# Substitutions in a minibinder against a Devosia HTH arsR-type protein

The target is an HTH arsR-type domain-containing protein from Devosia.

Target sequence: MTDDEAKVILEALGDKTRFDIFRKVCGRSGLTASDLSAGKAASTNSHHLAKLEKVGLLNATRAGKTKHYAADSDRLYALAAWMTACAEDAVFAKLDHDLLNSADEG

Starting binder sequence: MSDAEKNFIVASFSLSLFAQLVALVMDAIDSGDFDLSDDDFKKLFSSFWEEKKPLLKDLPEDVADEIKDSVDEQRDKVKKRLKKFNKLKKQ

Here is the predicted structure of the unmutated complex.
């Protein structure tokens, strides 16, 4: 996963409504737009669901005319690996800093 | 297992091992019992790897191989930094 790909995903989750929708689908696969609307019209979140699908966070399958959403675990694994690479860079940066301070103090 | 899942497992395992290796190196430097020679680092890493290698035992061979390759790469990067640090300390 590239930095630009990670940025697009993180931006999509930066909206409170998209974040809440995504977290619900992570907890239960197969939810519909009606299920996610919490008593409002099924179309209330259509642009949010489309955005989450576009960035690859949700996959949709059809049962008749109705879409059922699931979180894309492979996309999430890719994002997690990207974050782990960032953490590795941070550990190296801290090592470099700590080594320089030891040389200066010694 | 998908490629994305494998890559995450490799990255996560490698990061955990790397953080522990760095902590061992810094503890050794701080104790004063470690002169940061290539021989001392080799002994430190060998002991570290013998201790951690069994954690990979139940992983698929390709995953374990990728983790080992990543750890070897991290070892070489740490070794390079220790050589640089030794030159600075002698100045």
């Amino acid at each position: 996963m590239t930095d630009d790909e990670a940025k697009v995903i993180l931006e999509a989750l930066g909206d409170k409504t998209r974040f809440d929708i995504f977290r619900k689908v992570c907890g239960r696969s197969g939810l519909t737009a009606s299920d996610l609307s919490a008593g409002k019209a099924a179309s209330t979140n259509s642009h949010h669901l489309a955005k989450l699908e576009k960035v690859g966070l949700l996959n949709a399958t059809r049962a008749g005319k109705t879409k059922h959403y699931a979180a894309d675990s492979d996309r999430l694994y890719a994002l997690a690996a990207w974050m782990t690479a960032c953490a590795e860079d941070a550990v190296f940066a801290k090592l470099d800093h700590d080594l320089l301070n030891s040389a200066d103090e010694g | 297992m998908s490629d994305a899942e494998k890559n995450f497992i490799v990255a996560s395992f490698s990061l955990s091992l790397f953080a522990q290796l760095v902590a061992l190196v810094m503890d050794a430097i701080d104790s004063g019992d470690f002169d940061l020679s290539d021989d001392d680092f080799k002994k430190l890493f060998s002991s570290f790897w013998e201790e951690k290698k069994p954690l990979l035992k139940d992983l698929p061979e390709d995953v374990a191989d990728e983790i080992k390759d990543s750890v070897d790469e991290q070892r070489d990067k740490v070794k390079k930094r220790l050589k640089k640090f030794n030159k600075l300390k002698k100045q």

All structures and binding outcomes described here are computed predictions, not measurements.

## The middle of the interface

Step 1 combines S12N, F18M and L82F, which are predicted to impair binding relative to the starting design, the initial baseline. In that design, binder F18 rests against target E88, V91 and F92, while binder S12 and L82 graze target T84 and L99, respectively. The variant cannot be placed reliably on the target, so its contacts offer no explanation, and it is dropped.

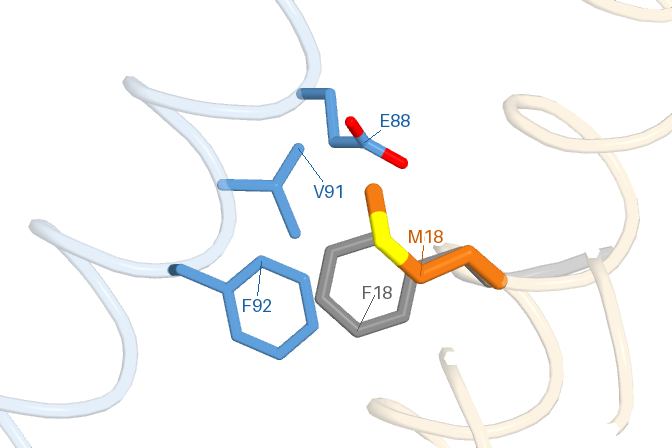
F18M beside target E88, V91 and F92, with the old side chain gray, the new one orange and target residues blue. The close-ups each come from a single predicted structure, whose polar contacts are dashed; only those that persist from model to model count as bonds in the text.

Upon E5R, R81K and L82I in step 2, the complex is predicted to form less readily. In the baseline, binder E5 meets target Y77, and binder R81 lies against target F92, L95 and D96, forming a salt bridge with the aspartate. The shorter lysine may serve this site less well, but the variant's placement is too uncertain to tell. The baseline stands.

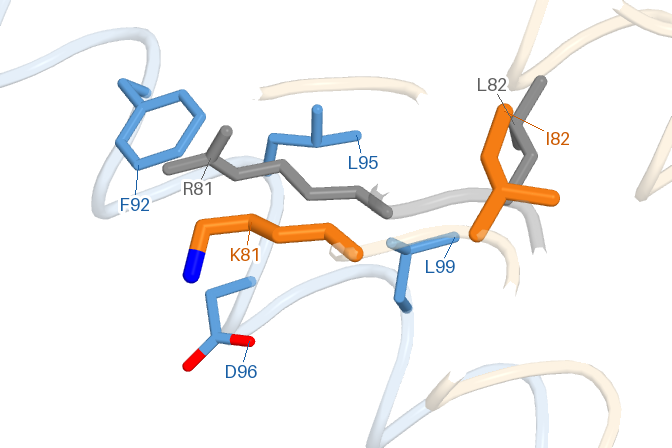
R81K and L82I with target F92, L95, D96 and L99.

Once F13T, D33G and Q74K are introduced in step 3, binding is expected to increase greatly. On binder helix 3, Q74 hydrogen-bonds to target E88, whereas K74 forms a salt bridge with it and also reaches target F92. Binder positions 13 and 33 make no consistent target contact before or after. The new charge pair is therefore a plausible cause, although it is not tested alone. All three substitutions enter the baseline.

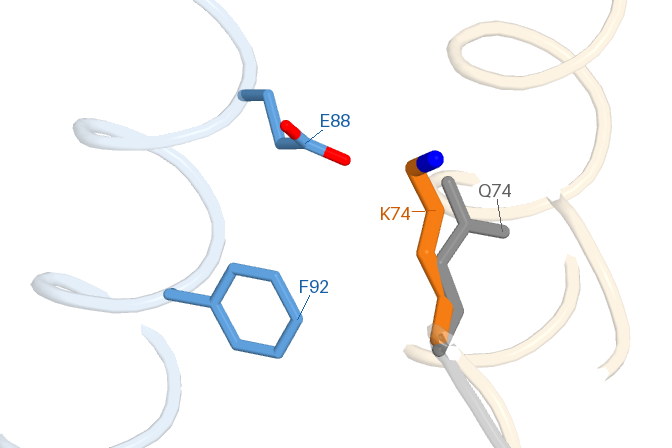
Q74K with target E88 and F92.

In step 4, L15T, V22A and D30N appear to improve predicted binding. All lie on binder helix 1. T15 keeps the leucine's contacts with target T84 and E88 but not A87, A22 only brushes target V91 and L95, and N30 comes just within reach of target S102. Binder A19 now meets target V91, suggesting that smaller side chains let the helix settle closer. This variant becomes the baseline.

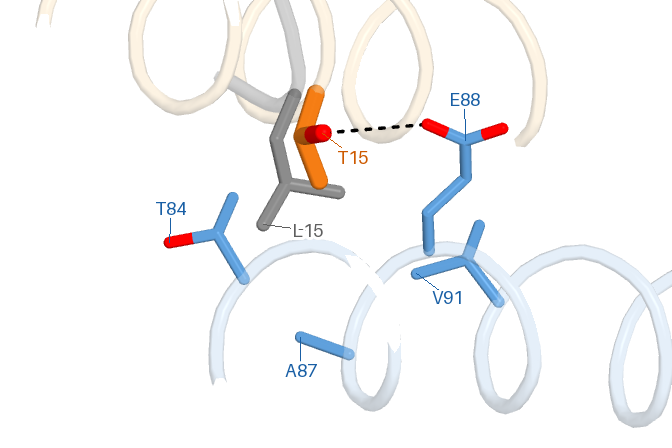
L15T with target T84, A87, E88 and V91.

Upon F18L and F34G in step 5, the complex is predicted to form far more readily. Binder L18 retains the hydrophobic contacts with target V91 and F92 and gives up the one with E88, while the loop residue G34 skims target S102. Binder T15 and K89 gain target A87 and A103, respectively, and binder K74 leaves target F92. Leucine may fit this patch better than a ring, though the loop change could also contribute. Both are carried forward.

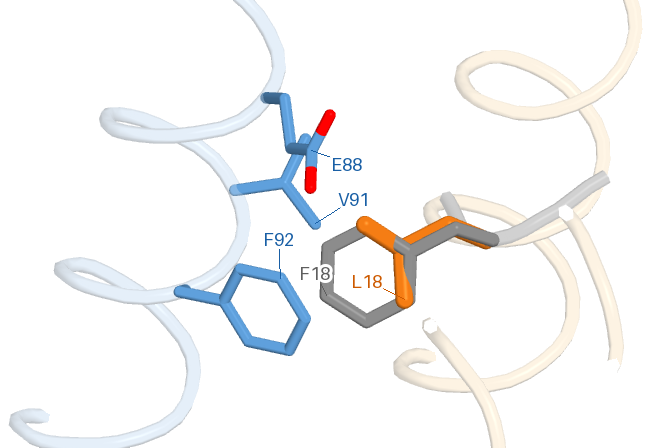
F18L with target E88, V91 and F92.

## The binder's N-terminal region and accompanying sites

With F8Y and L18K in step 6, binding is expected to fall far below the baseline, which is retained. Binder Y8 contacts target Y77 and A80, as F8 does. Binder K18 keeps target F92 and forms a salt bridge with E88 but loses V91. The added charge pair apparently does not compensate, perhaps because lysine sits poorly in a hydrophobic patch.

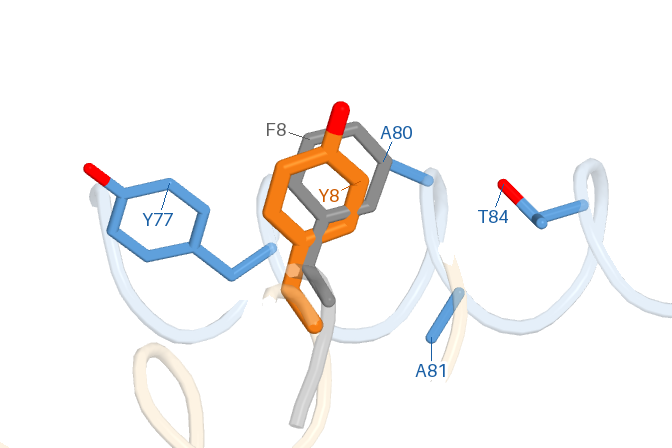
F8Y with target Y77, A80, A81 and T84.

Step 7 introduces F8L, R81I and F85I, which are predicted to impair binding. Binder L8 keeps target Y77 and A80 and adds A81. Binder I81 still touches target D96 but cannot pair with its charge, and it loses target F92. Binder I85 holds target L99 while exchanging S102 and A103 for L100. The missing salt bridge is one likely cost, and none of the substitutions is kept.

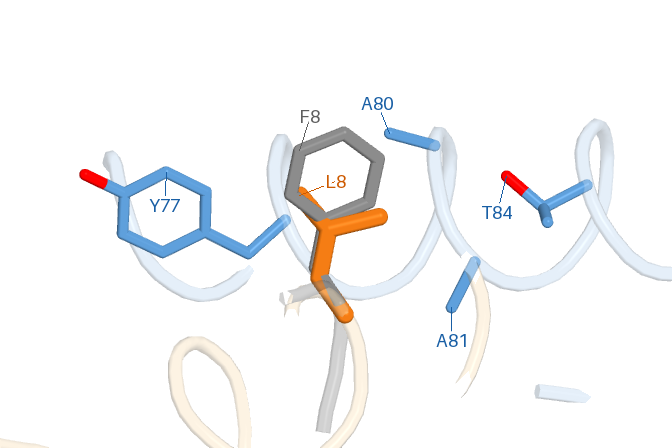
F8L with target Y77, A80, A81 and T84.

Upon F8Y, A19P and K74R in step 8, the modelled complex forms less readily. The substituted sites keep their partners, including the salt bridge from position 74 to target E88, but binder A11 and T15 lose target T84 and A87, respectively. Proline lacks a backbone hydrogen-bond donor and may distort helix 1. The baseline is unchanged.

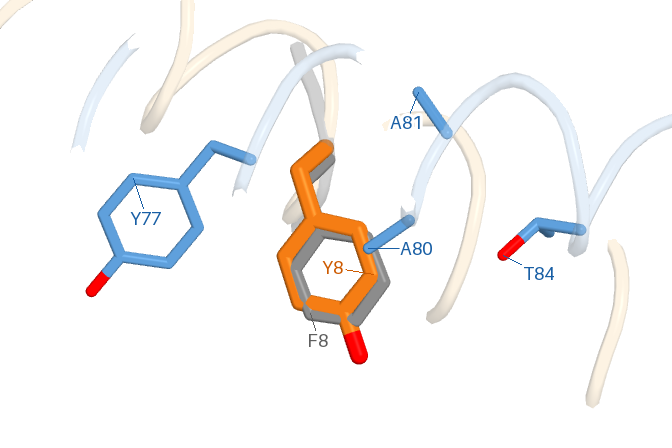
F8Y beside target Y77, A80, A81 and T84.

Once E5N and L82F are made in step 9, binding is expected to decrease. Binder N5 stays against target Y77, and binder F82 engages target L99 more fully than leucine does. Nearby, however, binder F85 trades target S102 and A103 for L100, possibly displaced by the new ring. The pair is set aside.

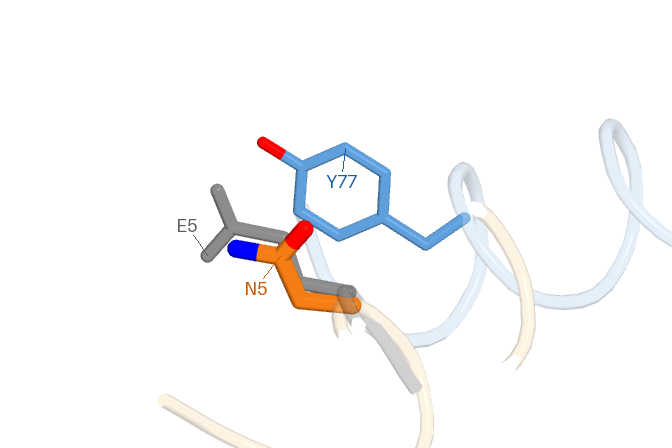
E5N with target Y77.

In step 10, S2Y, A11T and L18Y appear to impair predicted binding severely. Binder Y2 loses the serine's hydrogen bond to target D74, while binder T11 still meets target T84. Binder Y18 remains against target V91 and F92, but binder A22 separates from target L95. The lost hydrogen bond and the added bulk at position 18 may both matter. The baseline stays.

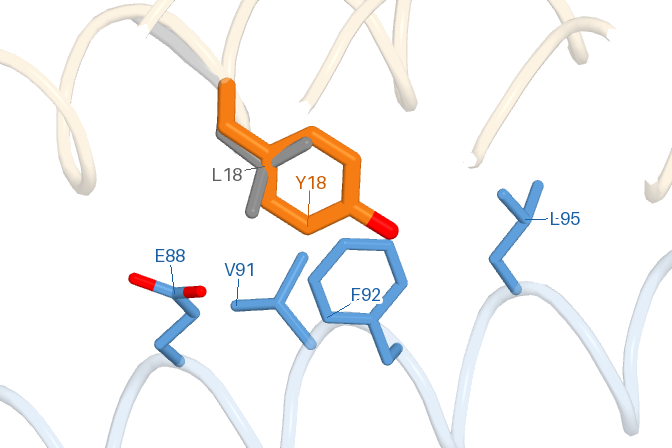
L18Y with target E88, V91, F92 and L95.

Upon F8N, A19I and K74T in step 11, the complex is predicted to form far less readily. The binder's small, polar N8 keeps target Y77 but loses A80, and its I19 meets target V91 as alanine does. Binder T74 scarcely reaches target E88, and its salt bridge is gone. Reduced hydrophobic cover and the lost charge pair are plausible causes, and the variant is discarded.

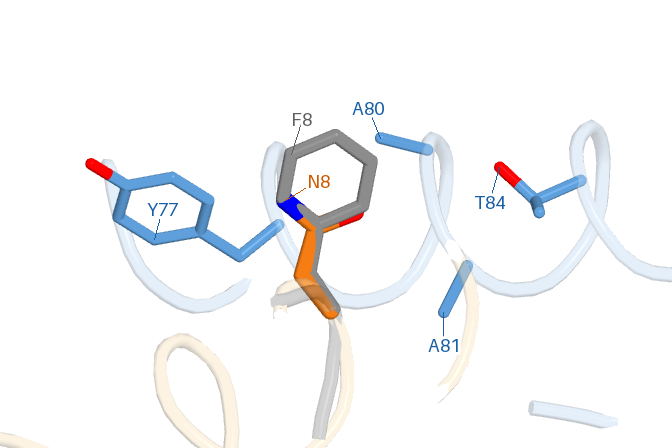
F8N with target Y77, A80, A81 and T84.

## The surface around target F92, L95 and D96

With E5A and R81Q in step 12, binding is expected to decrease relative to the baseline. Binder A5 still touches target Y77. Binder Q81 hydrogen-bonds to the backbone of target F92 but lacks the arginine's salt bridge to target D96, and the neutral bond seems an inadequate replacement. Binder K89 also loses target A103. Neither substitution is retained.

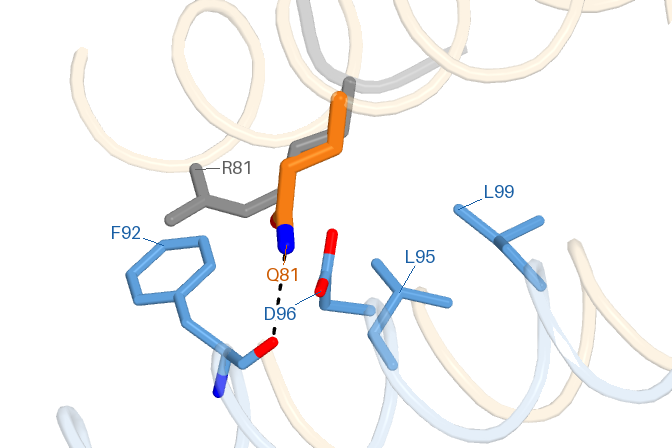
R81Q with target F92, L95, D96 and L99.

Step 13 pairs K77A with R81Y and is predicted to impair binding strongly. Binder A77 stays against target F92, and binder Y81 covers target F92, L95 and D96. The salt bridges from binder K77 to target E88 and from binder R81 to target D96 disappear, suggesting that surface contact cannot replace charge pairing here. The baseline holds.

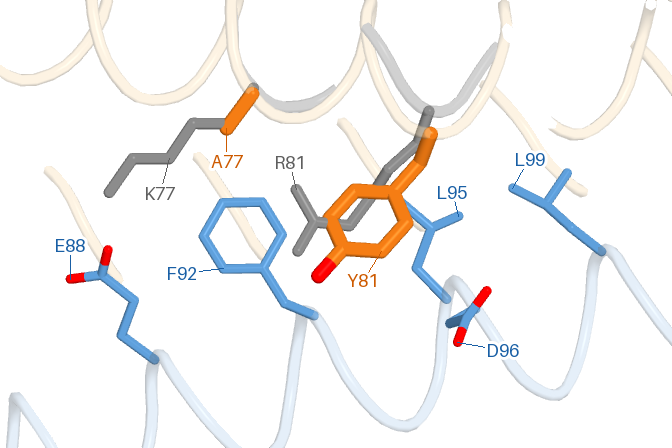
R81Y and K77A with target E88, F92, L95, D96 and L99.

Upon F8M, A19F and A22M in step 14, the modelled complex forms much less readily. Binder M8 and F19 keep their predecessors' partners, binder M22 adds target V91 and F92 to L95, and binder T15 loses target A87. These contacts do not explain so large a decline, although larger residues in place of the alanines may crowd the interface. The variant is dropped.

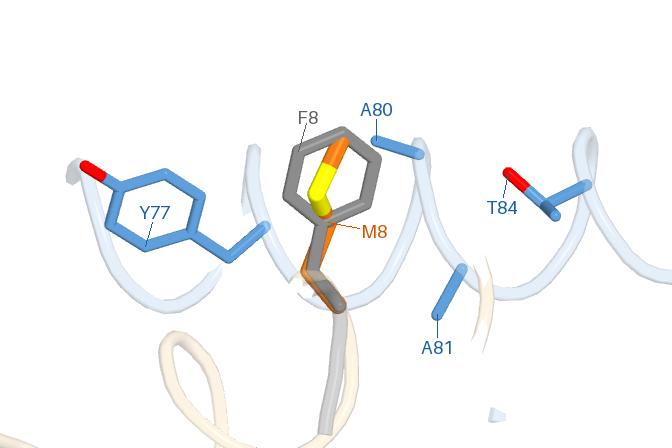
F8M with target Y77, A80, A81 and T84.

Once R81W and K89Y are introduced in step 15, binding is expected to decrease sharply. Binder W81 lies against target F92 and L95 but offers target D96 a hydrogen bond in place of the salt bridge. Binder Y89 loses the lysine's contact with target A103. Either change could be responsible, and neither is kept.

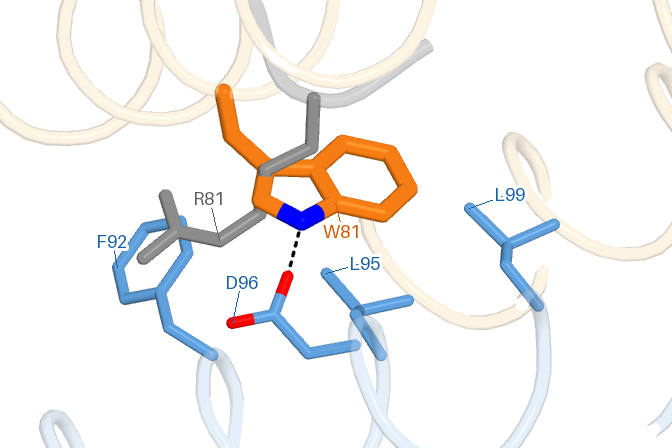
R81W with target F92, L95, D96 and L99.

In step 16, L18F and V78E are predicted to impair binding greatly. In the baseline, binder L18 contacts target V91 and F92, and binder V78 contacts target L95. The variant has no dependable bound arrangement to compare. Earlier baselines accommodate F18, so a glutamate facing hydrophobic target L95 is suspect, although the restored ring may share the cost. The baseline is retained.

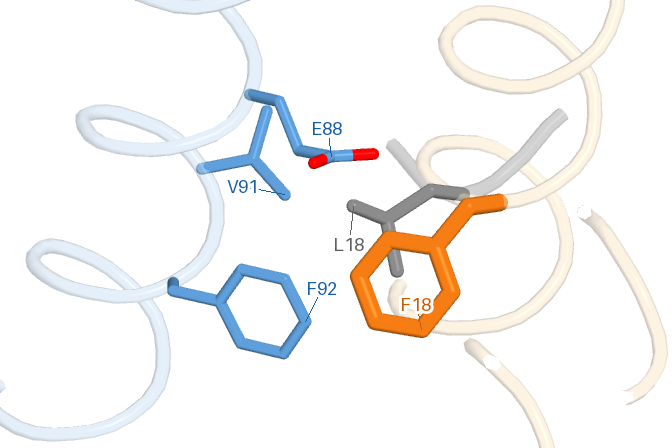
L18F with target E88, V91 and F92.

## The whole interface

The best design comes from step 5 and carries F13T, L15T, F18L, V22A, D30N, D33G, F34G and Q74K. Its interface is modelled with confidence, and its predicted binding is far better than that of the starting design.

Final binder sequence: MSDAEKNFIVASTSTSLLAQLAALVMDAINSGGGDLSDDDFKKLFSSFWEEKKPLLKDLPEDVADEIKDSVDEKRDKVKKRLKKFNKLKKQ

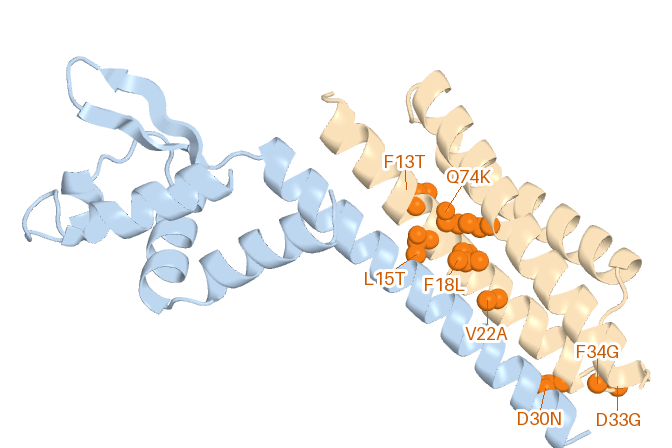
The final complex, with the target pale blue, the binder pale orange and side chains that differ from the start as orange spheres.

The predictions favor a binder whose helices 1 and 3 cover target V91, F92, L95 and L99 while pairing with the neighboring acidic residues. Every step changes several positions, so the preference at each is an inference. Positive side chains appear best at binder positions 74 and 77, facing target E88, along with arginine at 81, facing target D96. Helix 1 appears to benefit from compact residues at its center, namely T15, L18, A19 and A22, while binder M26, V78 and F85 extend the hydrophobic contact. At the other end, binder F8 covers target Y77 and A80, and binder S2 hydrogen-bonds to target D74. The predictions disfavor designs that remove the salt bridges, put charge at binder position 18 or 78, add bulk at 18, 19, 22 or 82, or place proline in the middle of helix 1.